The target is an AraC/XylS-type helix-turn-helix domain from a Gammaproteobacteria bacterium, part of a family known for binding DNA and regulating transcription. The site spans several helices and the loops between them, with hydrophobic side chains bordered by charged and polar ones. The binder is a helical miniprotein of 86 residues.

Target sequence: MSSIQQLISEVDLTMLSPIQLAQEQGMSRRTLERHLQSKFAVTPLQLQHYARIKNARKILINSKQSLAAIALECGYYDQAHFNNHFKEQTGETPEAYRHRKLDRLKN

Starting binder: SEEELEKIKEKVESLLDQLIEIKKKIEKAIEEGASEEVIEELIKELKEIANEVKEIDEKHPEVKKAELYELQAAILIIQHLVEDNY

Predicted starting complex, target first:
Amino acid sequence: MSSIQQLISEVDLTMLSPIQLAQEQGMSRRTLERHLQSKFAVTPLQLQHYARIKNARKILINSKQSLAAIALECGYYDQAHFNNHFKEQTGETPEAYRHRKLDRLKN
Amino acid sequence: SEEELEKIKEKVESLLDQLIEIKKKIEKAIEEGASEEVIEELIKELKEIANEVKEIDEKHPEVKKAELYELQAAILIIQHLVEDNY
Repeated sequence: MSSIQQLISEVDLTMLSPIQLAQEQGMSRRTLERHLQSKFAVTPLQLQHYARIKNARKILINSKQSLAAIALECGYYDQAHFNNHFKEQTGETPEAYRHRKLDRLKN
Repeated sequence: SEEELEKIKEKVESLLDQLIEIKKKIEKAIEEGASEEVIEELIKELKEIANEVKEIDEKHPEVKKAELYELQAAILIIQHLVEDNY
């Protein structure tokens, strides 16, 4: 993993949940995401995919939840969907990522 | 107080402007083939802003969550840009 990849992975980001956003007056999540798309040229689908991976990485490192539980919490249909999408986006399975990161923290 | 809330809202707006600028600088650096050190410094700036957003979220519940989400989404977009190109 390059120095750039390491630095960008260390950016501490926790996305607000849809429940927290729904409690706001005035602006729906969809309207806000379209507004961001106009400013940043990223589709709502792309933003959703990246947000899922970021949240999954955080849960993988900070908890002992099963991969099936993480998949459902992050909005995947099932564990297989989670495994495939995570690998497609990051280059490794969620299990491999968790093992690698926990070994690094121990060392 | 209303004065403290207004200052925090101005800070939130400033952070969004900084994020837009960081994205533009990263895009320019990618297009021009700038050294990795240029990208690394911009990522360090992004990291500082992410820490400020986290601090606002933790210490200032009076700030509207939609405004924090906008900052968080901007940070996420920039992370995606970097990861897609490096």

All structures and outcomes here are computed, and no binding has been measured. Each variant edits the running best binder, initially the starting sequence, and is compared with it.

## Variant 1

What happens with K54R, on the binder's second helix?

Prediction: The edit is predicted to be neutral. Lysine and arginine both form a salt bridge with target D12, so either positive group seems to serve. The starting design remains the running best.

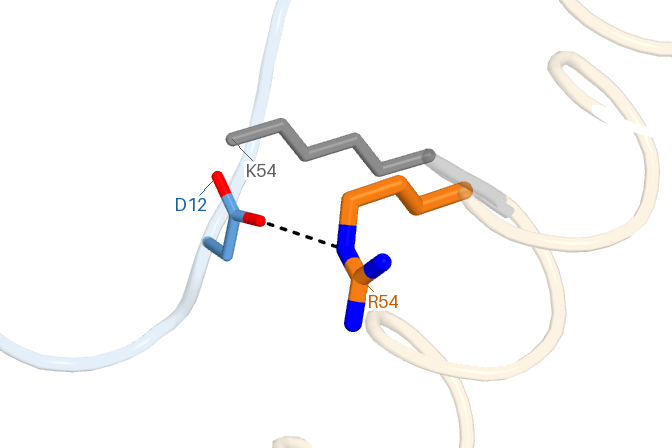
K54R beside target D12, with the old side chain in gray, the new one in orange and target residues in blue. The close-ups each come from a single predicted structure, whose polar contacts are dashed; only those that persist from model to model count as bonds in the text.

## Variant 2

How does the binder respond to K47R with E83K?

Prediction: The modelled interaction gets much weaker, and the binder cannot be placed reliably. Before the edits, binder K47 pairs with target E10, while binder E83 touches target I8 and pairs with target R57. K47R keeps its charge, but E83K reverses one, making repulsion a plausible though untested cause. Neither is kept.

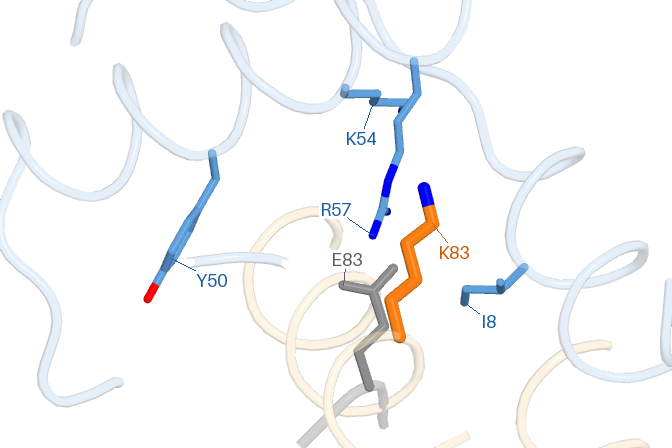
E83K with target I8, Y50, K54 and R57.

## Variant 3

What about I75V and D84N, both on the third helix?

Prediction: The pair is predicted to be beneficial and becomes the running best. Valine keeps isoleucine's contact with target L13. Binder D84 has no persistent partner, whereas asparagine hydrogen bonds to target R57 and the backbone of target Q89, although binder E83 loses its salt bridge to that arginine. Unlike aspartate, an amide can both donate and accept hydrogen bonds, which may help, but the edits share the credit.

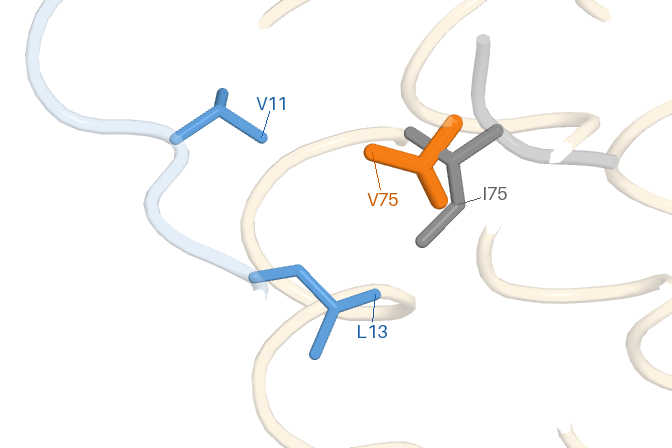
I75V with target V11 and L13.

## Variant 4

What comes of combining A50D, L76Y and H80I?

Prediction: Predicted affinity decreases sharply, with no dependable binding mode. In the running best, binder A50 grazes target V11 and L13, binder L76 nestles among target M15, L47, Y50, A51 and K54, and binder H80 meets target Y50. A charge beside hydrophobic residues or a bulky ring in leucine's place could each disturb the fit. The set is dropped.

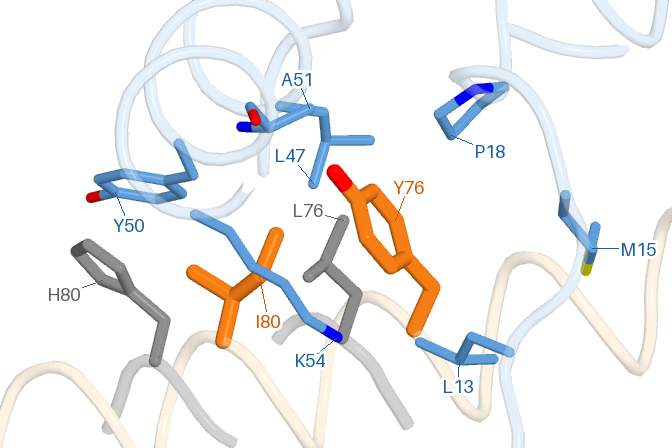
L76Y and H80I with target L13, M15, P18, L47, Y50, A51 and K54.

## Variant 5

What if I20V, on the first helix, accompanies the reversions V75I and N84D?

Prediction: This combination is predicted to weaken binding and is set aside. Valine at binder position 20 keeps the contact with target F40 and adds target K39, and position 75 still touches target L13. Aspartate gives up asparagine's hydrogen bonds to target R57 and Q89. Undoing variant 3 could explain the decline, leaving the effect of I20V unknown.

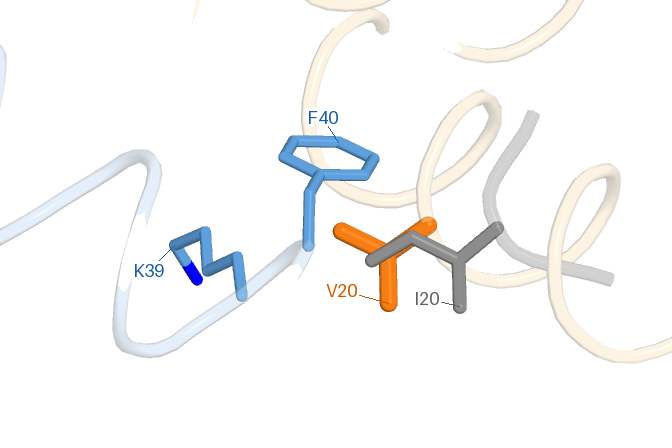
I20V with target K39 and F40.

## Variant 6

How do E40L, N84W and Y86M fare together?

Prediction: They are predicted to be strongly deleterious, leaving the binder's position uncertain. Each removes a side chain with polar character: binder E40 hydrogen bonds to target S3, N84 to target R57 and Q89, and Y86 rests against target I4. Tryptophan may be too large for asparagine's place, but no edit can be singled out. The running best stands.

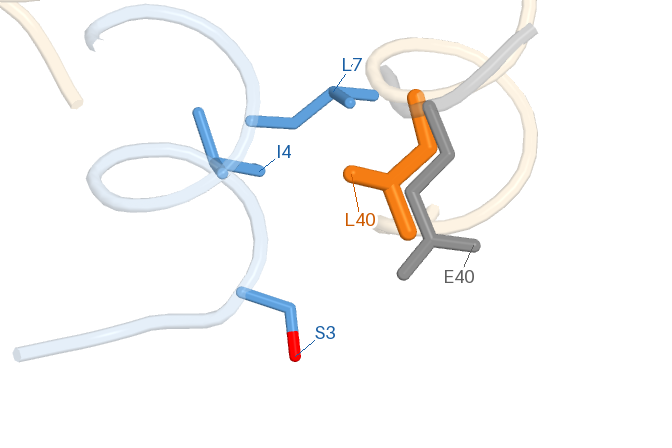
E40L with target S3, I4 and L7.

## Variant 7

What does Q79I do on the third helix?

Prediction: The modelled interaction gets stronger, and Q79I is carried forward. Glutamine hydrogen bonds to target K54 and the backbone of target I8 and V11. Isoleucine forfeits those bonds but stays against the same residues, and binder E83 regains its salt bridge with target R57. In these largely hydrophobic surroundings, burying a branched hydrocarbon probably pays better than burying an amide.

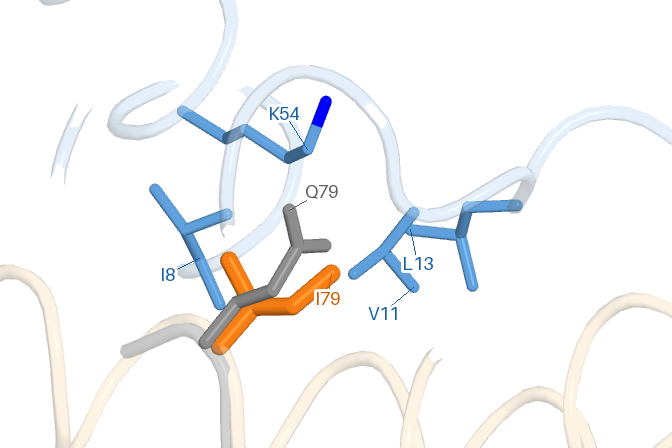
Q79I with target I8, V11, L13 and K54.

## Variant 8

What follows from K44L with N84V?

Prediction: A large drop in affinity is predicted, so both are discarded. Binder K44 lies against target L7, which leucine hardly reaches. Valine at binder position 84 only brushes target R57 and Q89 and cannot replace asparagine's hydrogen bonds. That loss fits the earlier results at 84, though K44L may contribute.

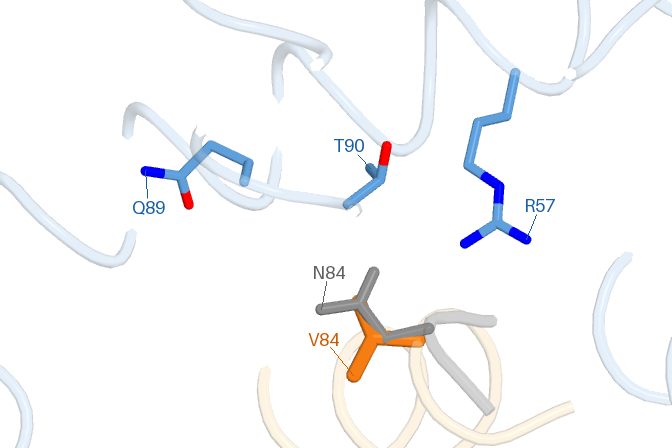
N84V with target R57, Q89 and T90.

## Variant 9

Does E36D, early in the second helix, make a difference?

Prediction: Predicted affinity is essentially unchanged. Aspartate is a carbon shorter than glutamate, but keeps both the charge and the contact with target I4, so exact length seems unimportant. The running best retains glutamate.

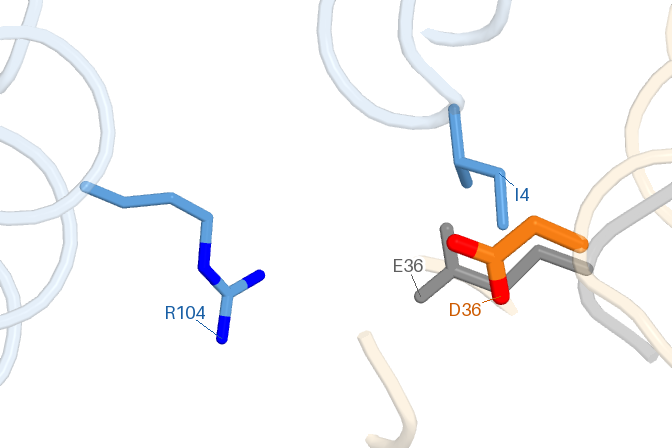
E36D with target I4 and R104.

## Variant 10

What is the effect of L46P, midway along the second helix?

Prediction: The edit is predicted to be deleterious and is not kept. Leucine touches target V11, while proline makes no lasting contact. Binder I43 also loses target I8, and binder K44 loses target L7. Proline lacks the backbone NH that a helix uses for hydrogen bonding, so local distortion may compound the lost packing.

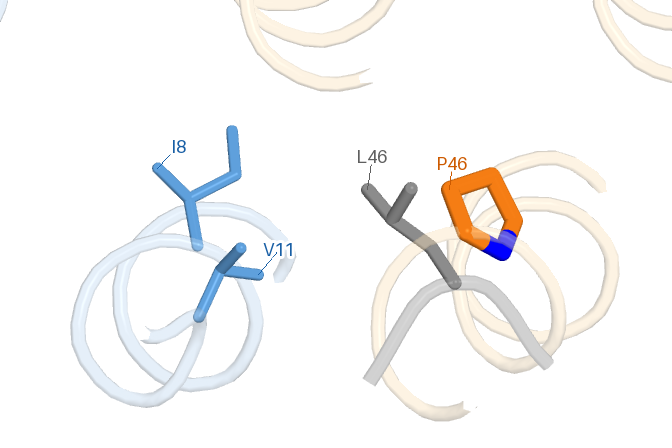
L46P with target I8 and V11.

## Variant 11

What do K44R and L46F on the second helix do alongside A66R on the third?

Prediction: The trio is predicted to strengthen binding and becomes the running best. Binder R44 keeps lysine's contact with target L7, and F46 reaches target I8 as well as V11. Where binder A66 only skims target L21 and L32, arginine lies against target M27 and makes a hydrogen bond with target E24 involving the backbone. Neighbouring binder K65 also engages target L16 and E24. Fuller hydrophobic packing and a broader interface may both help, but neither is isolated.

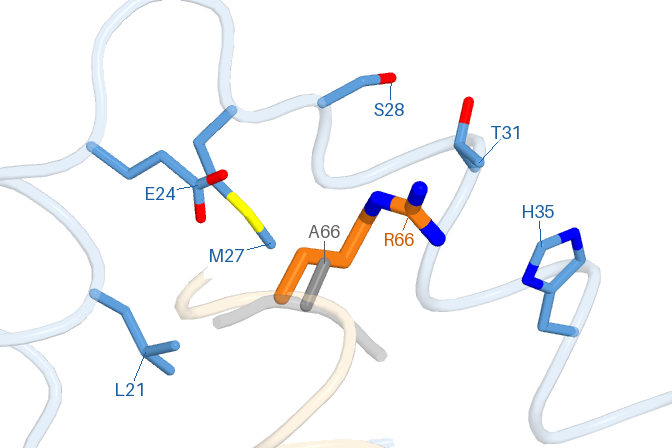
A66R with target L21, E24, M27, S28, T31 and H35.

## Variant 12

How does E40A, on the second helix, compare?

Prediction: No appreciable change in binding is predicted. Glutamate lies across target S3, I4 and L7, and alanine scarcely meets them. Those contacts apparently contribute little, a reminder that touching the target does not make a residue essential. Glutamate stays.

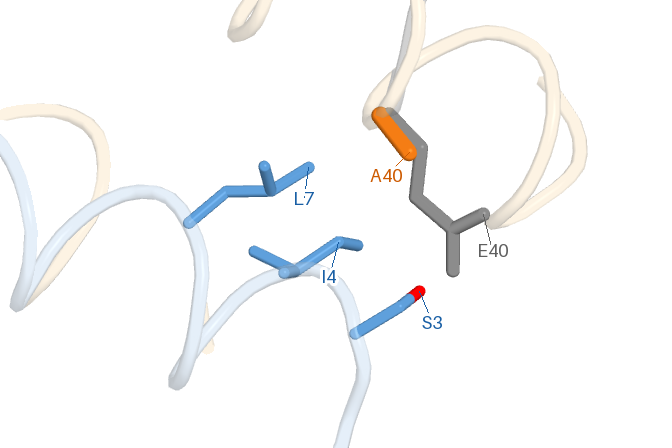
E40A with target S3, I4 and L7.

## Variant 13

And A74S, in the middle of the third helix?

Prediction: The modelled interaction gets weaker, so alanine is retained. Both residues touch target F40, and the contacts alone do not explain the difference. Serine's hydroxyl may be poorly satisfied beside an aromatic ring, and serine also favors helices less than alanine does.

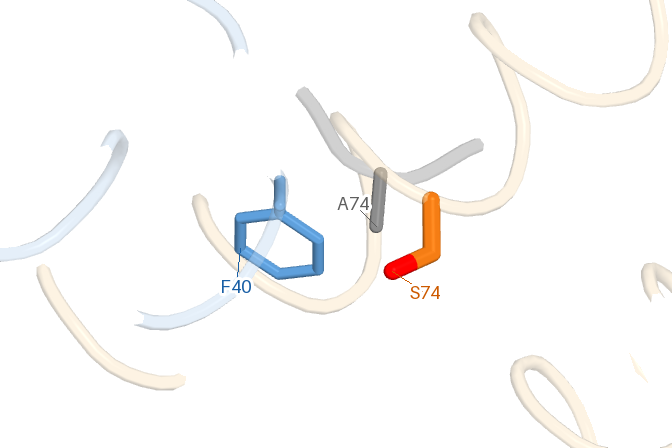
A74S with target F40.

## Variant 14

What happens when the second helix carries R44H?

Prediction: This swap is predicted to be neutral. Histidine touches target L7 just as arginine does, despite being shorter and usually uncharged. A positive charge therefore seems unnecessary here. The running best keeps arginine.

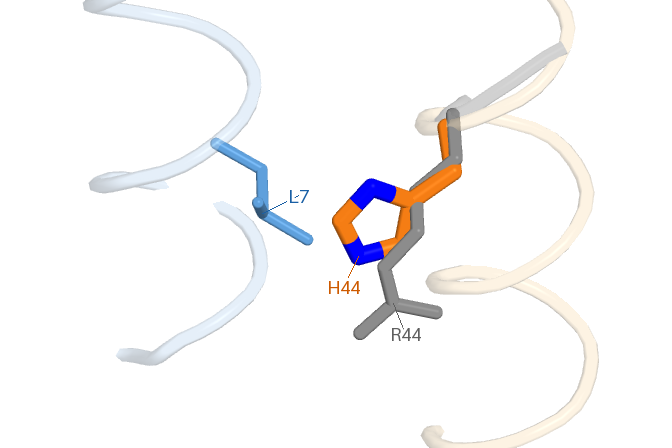
R44H with target L7.

## Variant 15

Where does pairing N51L with I77L lead?

Prediction: The modelled interaction holds about steady, and neither edit is adopted. Binder position 51 has no consistent target contact in either form. Leucine at 77 meets target F40, V42, L47 and Y50, as isoleucine does, suggesting that this hydrophobic pocket accepts either shape.

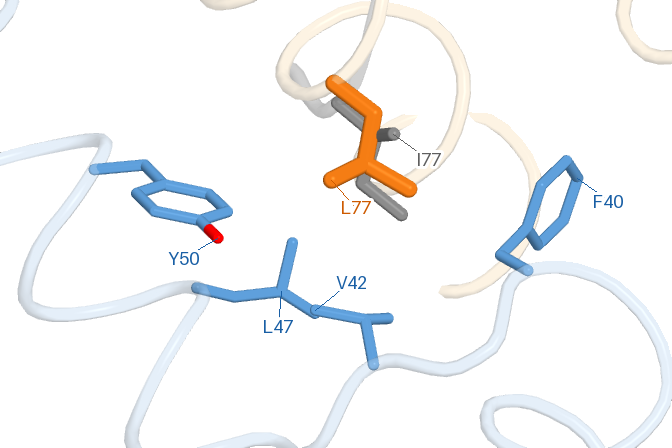
I77L with target F40, V42, L47 and Y50.

## Variant 16

What about R66N and L68K, near the start of the third helix?

Prediction: Together they are predicted to weaken binding greatly, and the running best is unchanged. Asparagine still touches target M27 but loses the hydrogen bond with target E24. Lysine abandons leucine's contact with target L16, and binder K65 loses its hold on that residue too. This end of the helix seems to loosen, though either edit could be responsible.

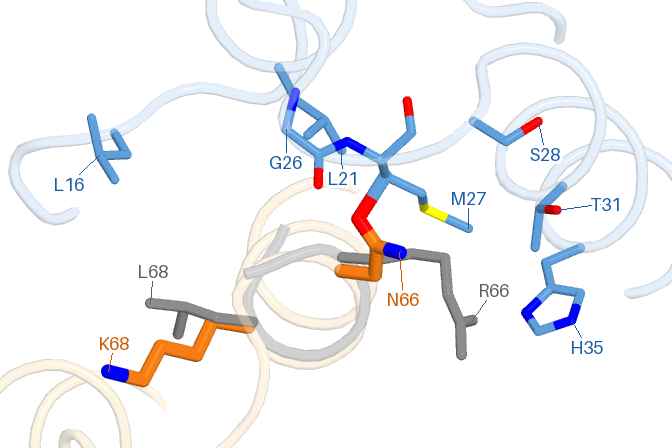
R66N and L68K with target L16, L21, G26, M27, S28, T31 and H35.

## Variant 17

How does A50I play out on the second helix?

Prediction: Predicted affinity decreases steeply, and the edit is rejected. Alanine only grazes target V11, whereas isoleucine presses against target V11 and L13. Elsewhere, binder I20 loses target F40, binder I43 loses target I8, and binder Y69 and A73 pick up new partners. The extra bulk probably shifts the whole binder, so a local gain costs fit elsewhere.

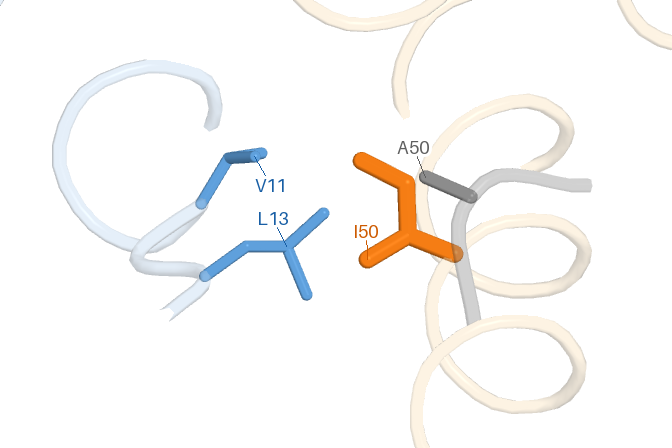
A50I with target V11 and L13.

## Variant 18

What results from K64A, in a binder loop, together with I77Q?

Prediction: The modelled interaction becomes far weaker, so neither is kept. Binder position 64 is marginal to the interface either way. Glutamine at 77 trades isoleucine's packing against target F40, V42, L47 and Y50 for a hydrogen bond to the backbone of target F40. Binder K65 and R66 also lose their hydrogen bonds with target E24. A polar group in the hydrophobic pocket is the likelier cause, though it is not tested alone.

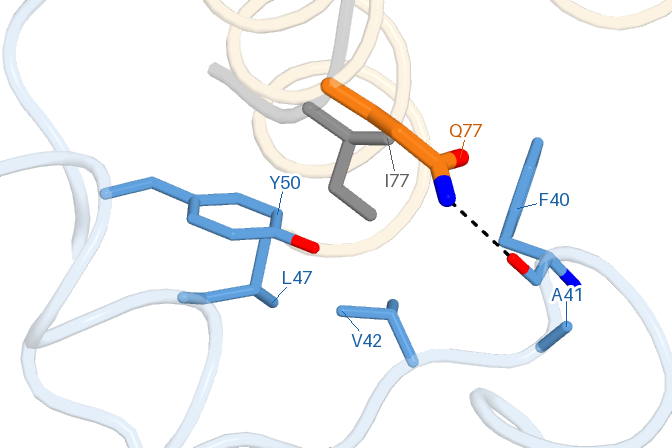
I77Q with target F40, A41, V42, L47 and Y50.

## Variant 19

What do E70G, V75I and Y86F do in combination?

Prediction: The set is predicted to be highly deleterious and is left behind. Glycine removes binder E70's hydrogen bond to target H35 and may destabilize the helix. Isoleucine at 75 loses valine's contact with target L13. Phenylalanine at 86 still touches target I4, but the hydrogen bond involving the backbone moves from target K101 to Q5. The separate contributions remain unresolved.

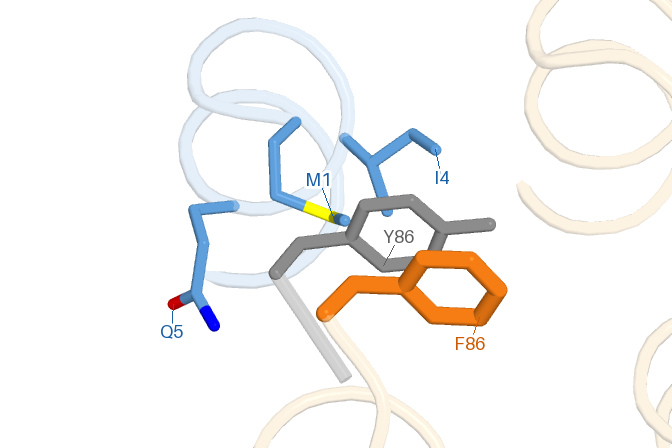
Y86F with target M1, I4 and Q5.

## The resulting design

The overall best is variant 11, carrying K44R, L46F, A66R, I75V, Q79I and D84N. It is predicted to bind much more strongly than the starting design, with a confidently modelled interface.

Final binder: SEEELEKIKEKVESLLDQLIEIKKKIEKAIEEGASEEVIEELIREFKEIANEVKEIDEKHPEVKKRELYELQAAVLIIIHLVENNY

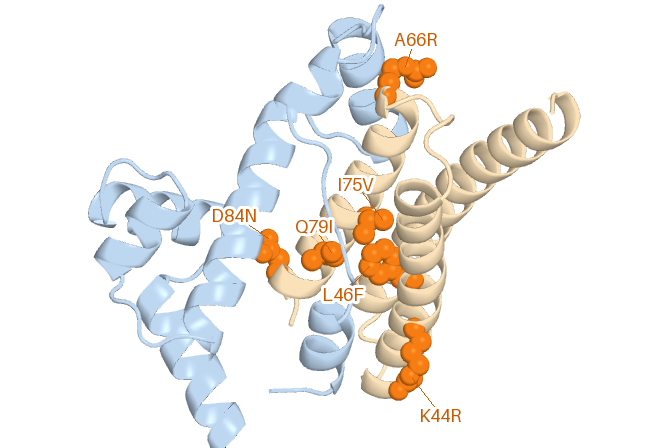
The final complex, with the target in pale blue, the binder in pale orange and side chains that differ from the start as orange spheres.

## What this target wants

The predictions favor a hydrophobic core carried by the binder's third helix. Binder Y69 and L76 cover the region around target M15 and L47, and isoleucine or leucine at 77 fills the pocket beside target F40. The clearest single gain is isoleucine at 79, facing target I8, V11 and L13. Binder F46 and V75 adjoin this patch, though both arrive with other edits.

Around the core, the predictions favor matched polar partners: asparagine at binder position 84 for target R57 and Q89, and lysine or arginine at 54 for target D12. Binder E70, E83 and the stretch from K65 to L68 also look worth preserving, on the evidence of combined edits. Binder positions 36, 40 and 44 tolerate the single edits tried.

The predictions favor keeping alanine at binder positions 50 and 74, where added bulk and a hydroxyl, respectively, fare worse. They also argue against proline at 46 and, less directly, against a polar side chain at 77 or a hydrophobic one at 84.